Target, a cadherin domain of human Protocadherin-11 X-linked: KETEIEVSIPENAPVGTSVTQLHATDADIGENAKIHFSFSNLVSNIARRLFHLNATTGLITIKEPLDREETPNHKLLVLASDGGLMPARAMVLVNVTDVNDNVPSI

Starting design, a 65-residue minibinder: MKILAIDTEKGAKEHLRLIRKSKDPAKVAKKFLRRYRENFKGNNAEVFAKFIAGLEEIVAEAESS

A model of the two together, with the target as the first chain:
């Protein structure tokens, strides 16, 4: 069963901000397997433009400014492959939040 | 093989648990420290910092025995 990872990120997060750091459990524990992370072909063109996925490390970062009014939620289907027939899959749900982050009164 | 988010409390705890069960936890922990040390900024940085500290504990335990 594929993993769902939910992350919230404010719409004013600067370019380069880390969204989440992914890890493939069996491949990185004591084995020499090379893991390649990629976005599935099902990931939207908008998401591919806004988010970068490092194929080696699994780090997802922002590469263009986010706009909650454009797209408030992104579905990033990530595949991790060790060269085998069945890549691991995770759905990363990115919720873009309003910048008014529950500011306490002074 | 599964994918975890190691900047979440659940993912970080599970990842550290698996590393401690590995054949050479310190070797694995050092690998991850080199891979991740400088690159996480943003939303869950505090959780990620605790994960990094957990890796450092694993290395320190092996070196202090």
């Amino acid at each position: 069963k594929e993993t769902e990872i939910e992350v919230s990120i404010p719409e004013n997060a600067p370019v380069g901000t880390s969204v989440t750091q992914l890890h493939a459990t069996d491949a990185d524990i004591g084995e020499n397997a090379k893991i390649h992370f990629s976005f599935s072909n099902l990931v939207s063109n908008i998401a591919r433009r806004l988010f970068h996925l490092n194929a080696t490390t699994g780090l997802i970062t922002i590469k263009e400014p986010l706009d909650r009014e454009e797209t408030p939620n992104h579905k990033l289907l990530v595949l991790a492959s060790d060269g085998g027939l069945m890549p691991a899959r995770a759905m990363v749900l990115v919720n873009v939040t309003d910048v008014n982050d529950n500011v306490p009164s002074i | 093989m599964k994918i975890l988010a190691i900047d979440t409390e659940k993912g970080a705890k599970e990842h550290l648990r698996l590393i401690r069960k590995s054949k050479d936890p310190a070797k694995v922990a050092k690998k991850f420290l080199r891979r991740y040390r400088e690159n996480f900024k943003g939303n869950n940085a505090e959780v990620f910092a605790k994960f990094i500290a957990g890796l450092e504990e694993i290395v320190a335990e092996a070196e202090s025995s």

The site centred on the target strand from Val19 to Thr25. The binder's N-terminal segment paired with it through backbone hydrogen bonds, while binder Met1 and Ile3 lay on a largely nonpolar patch around target Ala88. The binder's helices and Phe40 loop covered target Gln21, His23 and their neighbours.

All structures and outcomes here were computed, with no binding measured in an experiment. Each mutant was compared with the parent sequence, meaning the best design up to that point.

## Leu4Ile and Phe32Met

With Leu4Ile and Phe32Met included, the binder was predicted to track the parent sequence closely. Ile4 kept the backbone pairing with target His23, although its side chain shifted from target Thr25 to His23. Met32 touched His23 as the phenylalanine had. Both positions appeared to tolerate another hydrophobic residue, but neither replacement was kept.

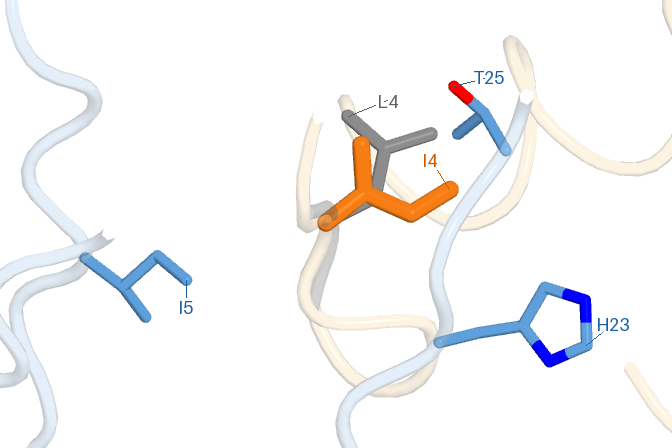
Leu4Ile, with the old side chain gray, the new one orange, and target Ile5, His23 and Thr25 blue. In every panel, a dashed line is a polar contact in that particular model; only those that persist from model to model count as bonds in the text.

## Ala5Leu, Ile19Phe and Phe40Leu

Against the target, the Ala5Leu, Ile19Phe and Phe40Leu mutant performed worse than the parent sequence in the prediction. Ala5 had touched target Ile5, Ile19 had grazed target Ile29, and Phe40 had spread across target Ser18, Thr20, Gln21 and Leu59. The mutant could not be placed reliably. Crowding at position 5 and loss of the broad ring at 40 were both plausible causes.

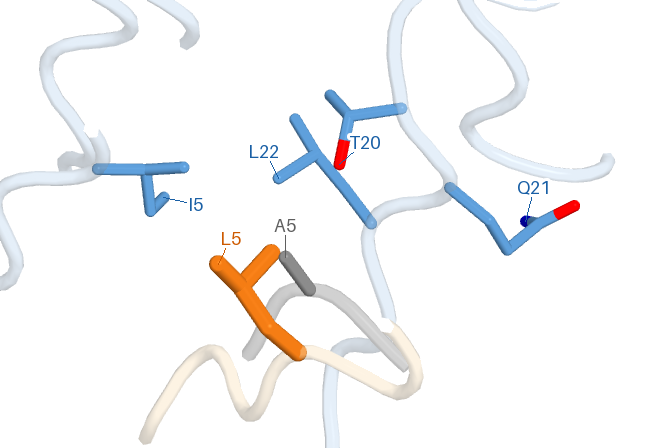
Ala5Leu beside target Ile5, Thr20, Gln21 and Leu22.

## Phe32Met, Arg35Tyr and Phe48Asp

With Phe32Met, Arg35Tyr and Phe48Asp, predicted binding weakened, and no dependable complex emerged. Met32 had been tolerated earlier, which cast suspicion on the other replacements. Arg35 had only brushed target Thr56, whereas Phe48 had rested against target Gln21. Exchanging that ring for a short, charged aspartate may have disturbed the interface or the binder's own packing.

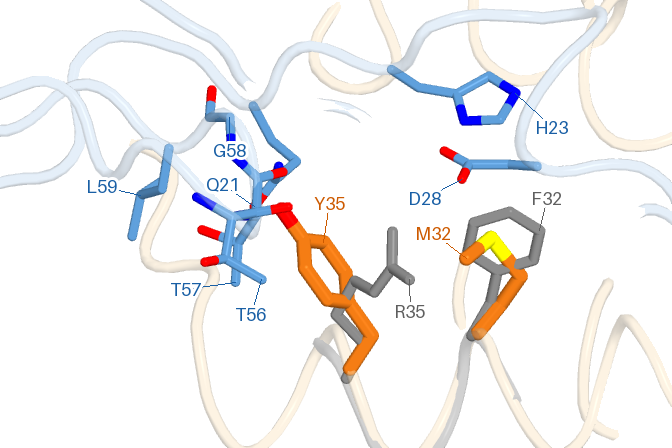
Arg35Tyr and Phe32Met, laid onto the earlier design's pose, near target Gln21, His23 and Thr56.

## Lys31Arg

Carrying Lys31Arg, the binder was expected to bind about as well as the parent sequence, which stayed in place. Lysine had scarcely reached target Glu31, while arginine lay against it and formed a salt bridge. However, binder His15 lost its hydrogen bond to target His23, and binder Lys41 its backbone pairing with target Ser18, perhaps offsetting the gain.

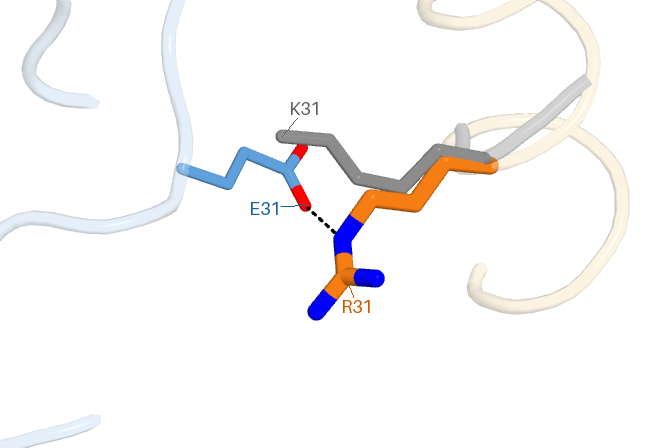
Lys31Arg and target Glu31, with the old binder laid onto the new pose.

## Ile6Leu

The Ile6Leu mutant performed better in the model and became the parent sequence. Leucine preserved both the backbone hydrogen bond and the packing with target Gln21, and also reached target His23. Branching one carbon farther from the backbone probably let it fit across both residues. The gain came even though binder His15 lost its hydrogen bond to target His23.

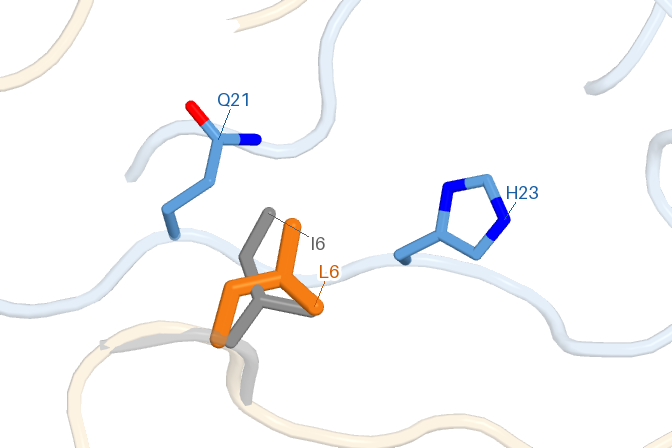
Ile6Leu with target Gln21 and His23.

## Met1Ile and Leu6Ile

With Met1Ile and Leu6Ile, computed binding weakened and the binder's placement became uncertain. Met1 had touched target Ala24, Asp26, Ile35, Ala80, Asp82 and Ala88. Restoring Ile6 undid the previous gain, but the starting design had found a defined position with Ile6, so its loss pointed to Met1Ile. A short, branched side chain may have followed this surface less well than flexible methionine.

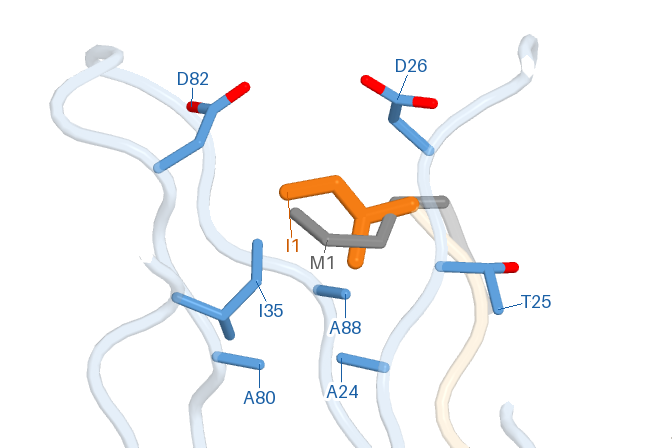
Met1Ile among target Ala24, Asp26, Ile35, Ala80, Asp82 and Ala88.

## Lys2Arg and His15Met

Given Lys2Arg and His15Met, the binder was predicted to outbind the parent sequence by a wide margin, and both were carried forward. Arg2 retained the backbone pairing with target Thr25. His15 had lain against target His23 and Thr25, whereas Met15 touched His23 and Ile29. A nonpolar chain may have suited a position where histidine no longer made a hydrogen bond to the target. Still, these modest contact changes hardly explained so large a gain, and neither replacement was tested alone.

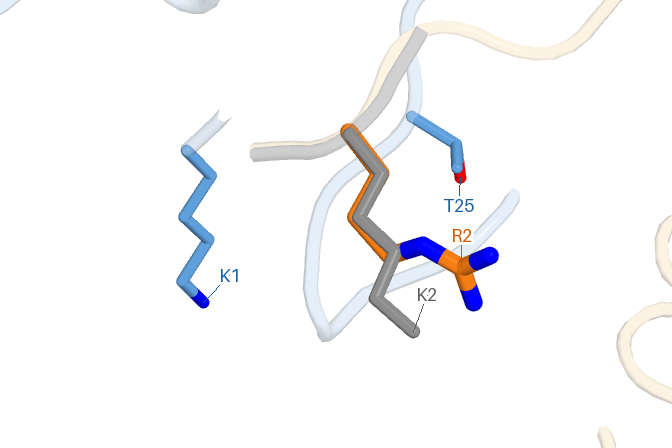
Lys2Arg near target Lys1 and Thr25.

## Leu4His and Lys27Arg

Against the target, the Leu4His and Lys27Arg mutant was modelled on par with the parent sequence and was not kept. His4 maintained the backbone bond to target His23 and added contact with Thr25. Arg27 formed a salt bridge with target Glu31, where lysine had lacked a regular partner. Position 4 again seemed to contribute mainly through its backbone.

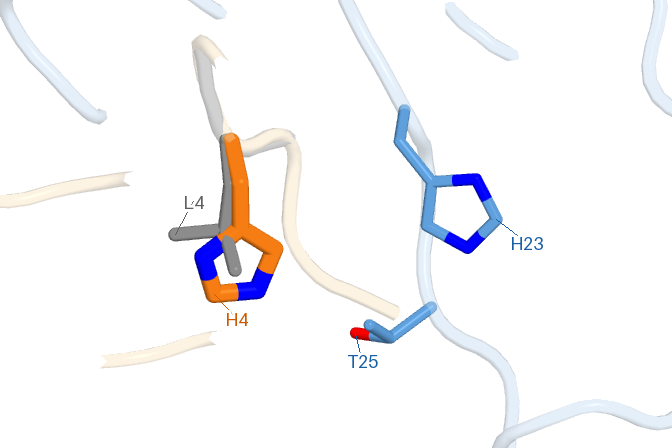
Leu4His beside target His23 and Thr25.

## Leu6Pro and Asn43Leu

With Leu6Pro and Asn43Leu, predicted binding declined. Proline, which has no amide hydrogen to donate, lost the backbone bond to target Gln21 as well as the contact with His23. Asn43 had hydrogen-bonded to the backbone of target Ser8 and touched Pro10, while Leu43 merely grazed target Ser18. Interrupted strand pairing was a likely cause, though the two effects were not separated.

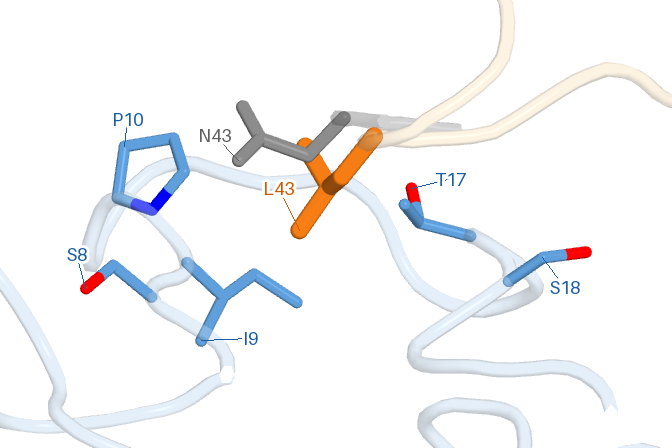
Asn43Leu near target Ser8, Pro10 and Ser18.

## Ile3Tyr

With Ile3Tyr in place, the binder was expected to fall far short of the parent sequence. Ile3 had sat among target Leu22, Ala80, Ala88, Arg89 and Ala90. Tyrosine kept these neighbours, reached target Thr3, Phe37 and Val78, and hydrogen-bonded to the target backbone. The added contacts did not account for the decline. Possibly a large ring with a polar tip strained a pocket better matched to an aliphatic side chain.

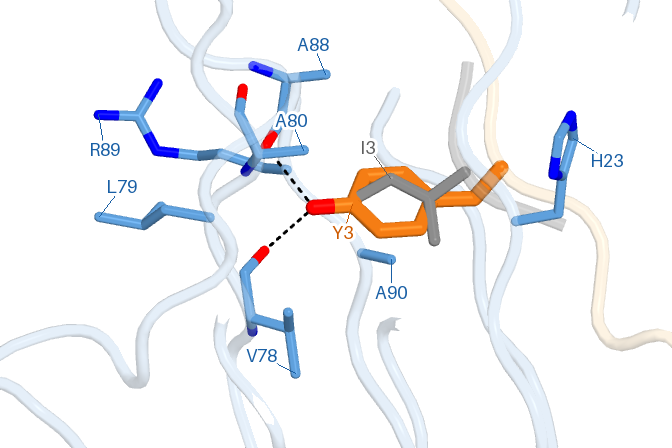
Ile3Tyr among target Val78, Ala80, Ala88, Arg89 and Ala90.

## Ala5Met

The Ala5Met mutant performed worse than the parent sequence in the prediction. Methionine kept alanine's contact with target Ile5 and extended to Leu22. Together with the earlier mutant containing Leu5, this suggested that there was little room here, and that extra bulk hindered the close approach of the paired strands.

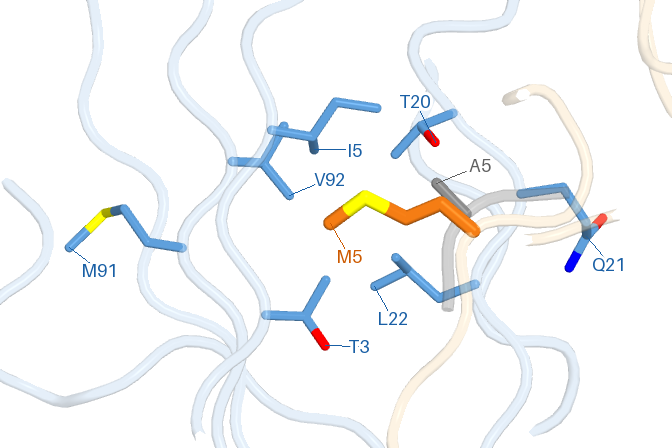
Ala5Met with target Thr3, Ile5, Leu22 and their neighbours.

## Lys27Arg

With Lys27Arg alone, modelled binding held steady, and the parent sequence was retained. Neither side chain made lasting contact with the target. The salt bridge to target Glu31 seen alongside Leu4His did not recur, suggesting that it had been marginal.

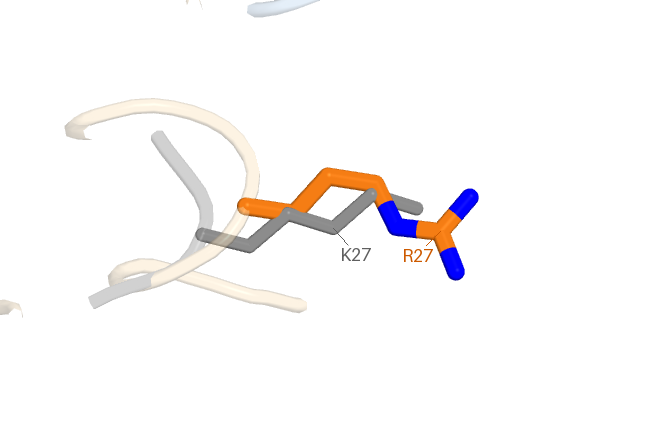
Lys27Arg, with no target residue close enough to be drawn.

## Asp7Tyr and Lys31Leu

Bearing Asp7Tyr and Lys31Leu, the binder was predicted to underperform the parent sequence severely. Asp7 had hydrogen-bonded to target Thr20 and the backbone of Gln21, and tyrosine touched both without making either bond. Leu31 gave up lysine's bond to the backbone of target Gly30, and binder Phe40 lost contact with target Ser18, Val19 and Thr20. The compact carboxylate may have anchored this end of the interface, although Asp7Tyr was not examined alone.

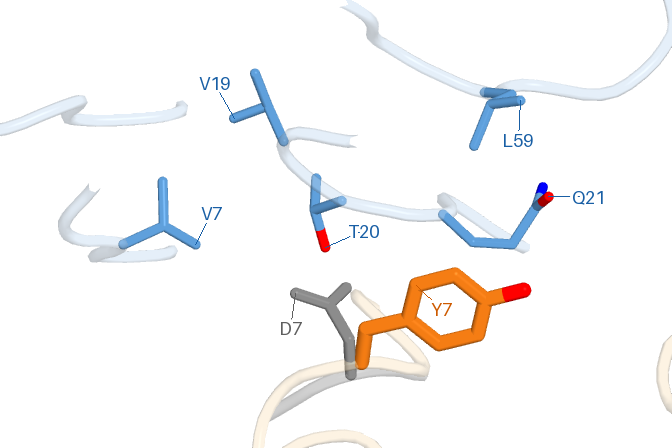
Asp7Tyr beside target Val19, Thr20 and Gln21.

## Met1Leu and Lys31Leu

Against the target, the Met1Leu and Lys31Leu mutant was computed to perform worse than the parent sequence. Leu1 gained target Ile35 but lost Thr25 and Asp82, and Leu31 again lacked the bond to target Gly30. Either change could have been responsible. Because the preceding mutant shared Leu31 and fell further, the comparison strengthened the case against Tyr7.

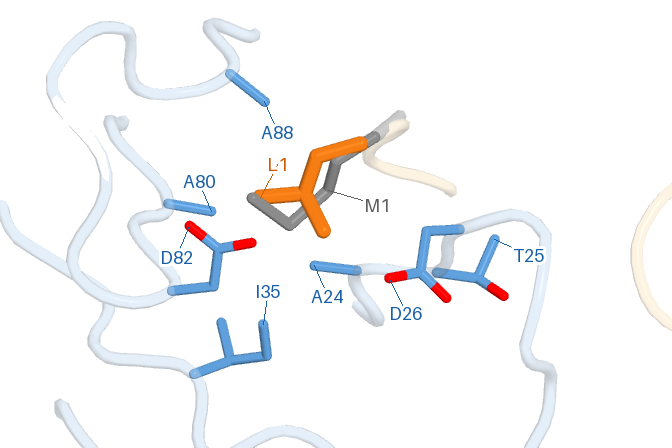
Met1Leu among target Ala24, Thr25, Ile35, Asp82 and Ala88.

## Leu6His and Lys41Ser

With Leu6His and Lys41Ser, predicted binding weakened greatly. His6 kept leucine's contacts with target Gln21 and His23, but Ser41 lost the hydrogen bonds that the Lys41 backbone had made to target Ser18. Binder Tyr36 also lost its hydrogen bond to target His23. A polar ring at 6, a loosened loop at 41, or both may have been to blame.

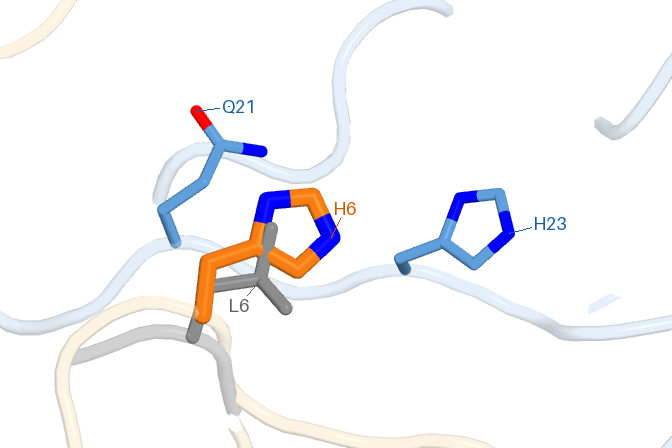
Leu6His with target Gln21 and His23.

## Lys31Arg, Asn43Ala and Ser64Ala

With Lys31Arg, Asn43Ala and Ser64Ala included, the binder was expected to outbind the parent sequence, and all three were carried forward. Arg31 traded the bond to target Gly30 for contact with Glu31. Ala43 gave up asparagine's bond to target Ser8 and only skimmed the surface, while position 64 had no consistent target contact before or after. These contacts left the gain unexplained, and Lys31Arg alone had been neutral in the starting design. Alanine's preference for helices may have helped at 64.

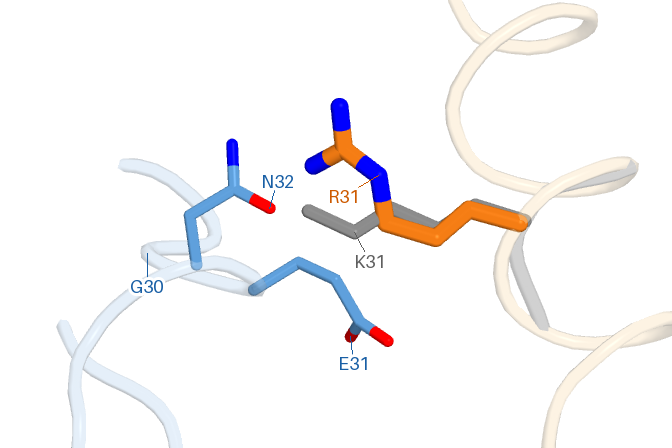
Lys31Arg near target Gly30, Glu31 and Asn32.

## Arg31Lys, Tyr36Phe and Ala43Leu

The Arg31Lys, Tyr36Phe and Ala43Leu mutant performed worse than the parent sequence in the model. Lys31 hardly reached target Glu31. Phe36 still touched target Gln21 but lost both the hydrogen bond and the packing with His23. Leu43 gained target Ile9 and Pro10. The missing tyrosine hydroxyl offered a reasonable explanation, though not the only one.

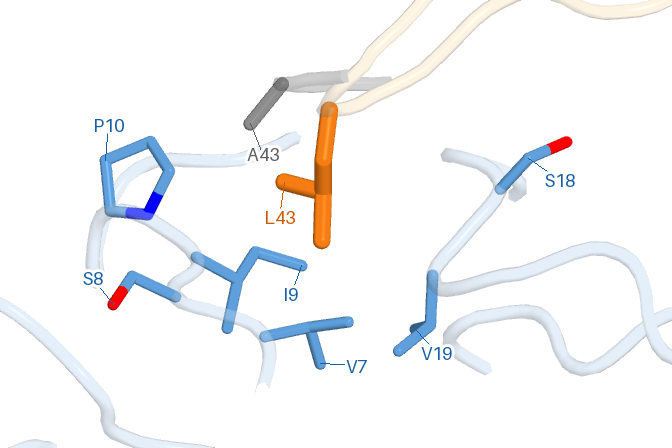
Ala43Leu beside target Ser8, Ile9, Pro10 and Ser18.

## Ile3Ala and Tyr36Phe

With Ile3Ala and Tyr36Phe, computed binding weakened sharply. Ala3 lost all of isoleucine's packing and made only a backbone hydrogen bond to target Thr3. Phe36 again lost target His23, as did binder Met15. The drop exceeded that of the previous Phe36 mutant, suggesting that vacating the pocket at position 3 was costly.

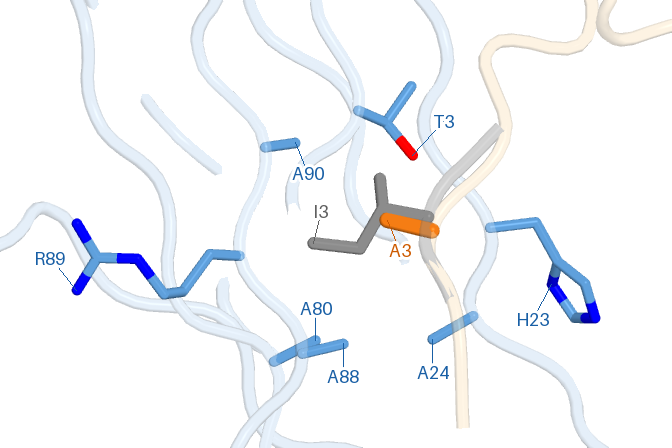
Ile3Ala with target Thr3, Ala80, Ala88, Arg89 and Ala90.

## What the predictions favored

The best design overall combined Lys2Arg, Ile6Leu, His15Met, Lys31Arg, Asn43Ala and Ser64Ala, and was predicted to bind far better than the starting design.

Final sequence: MRILALDTEKGAKEMLRLIRKSKDPAKVAKRFLRRYRENFKGANAEVFAKFIAGLEEIVAEAEAS

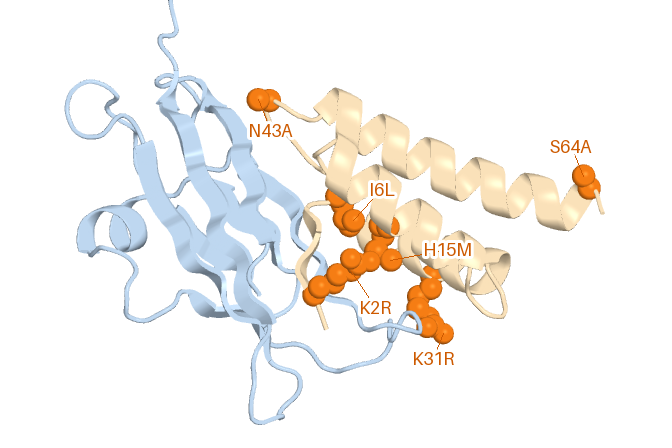
The final complex, with the target pale blue, the binder pale orange, and side chains that differ from the start as orange spheres.

The predictions favored a binder whose backbone at positions 2, 4 and 6 paired with target Thr25, His23 and Gln21. Along this segment they preferred flexible methionine at 1, a medium aliphatic side chain at 3, small alanine at 5, leucine at 6 and hydrogen-bonding aspartate at 7. Arg2 and Met15 were favored as a pair, and Arg31, Ala43 and Ala64 as a group, while positions 4 and 27 tolerated the replacements tried.

Around the paired strands, the best design covered target His23 with Leu6, Met15, Phe32 and Tyr36. It also laid Phe40 across target Ser18 to Gln21 and held target Ser18 through the backbone of Lys41.

Single replacements argued against tyrosine at 3 and added bulk at 5. Combined replacements argued, less directly, against shrinking position 3, placing proline or histidine at 6, or removing the hydrogen bonds at 7, 36 and 41. On this target, the predictions favored well-fitted side chains and intact backbone pairing over simply adding contacts.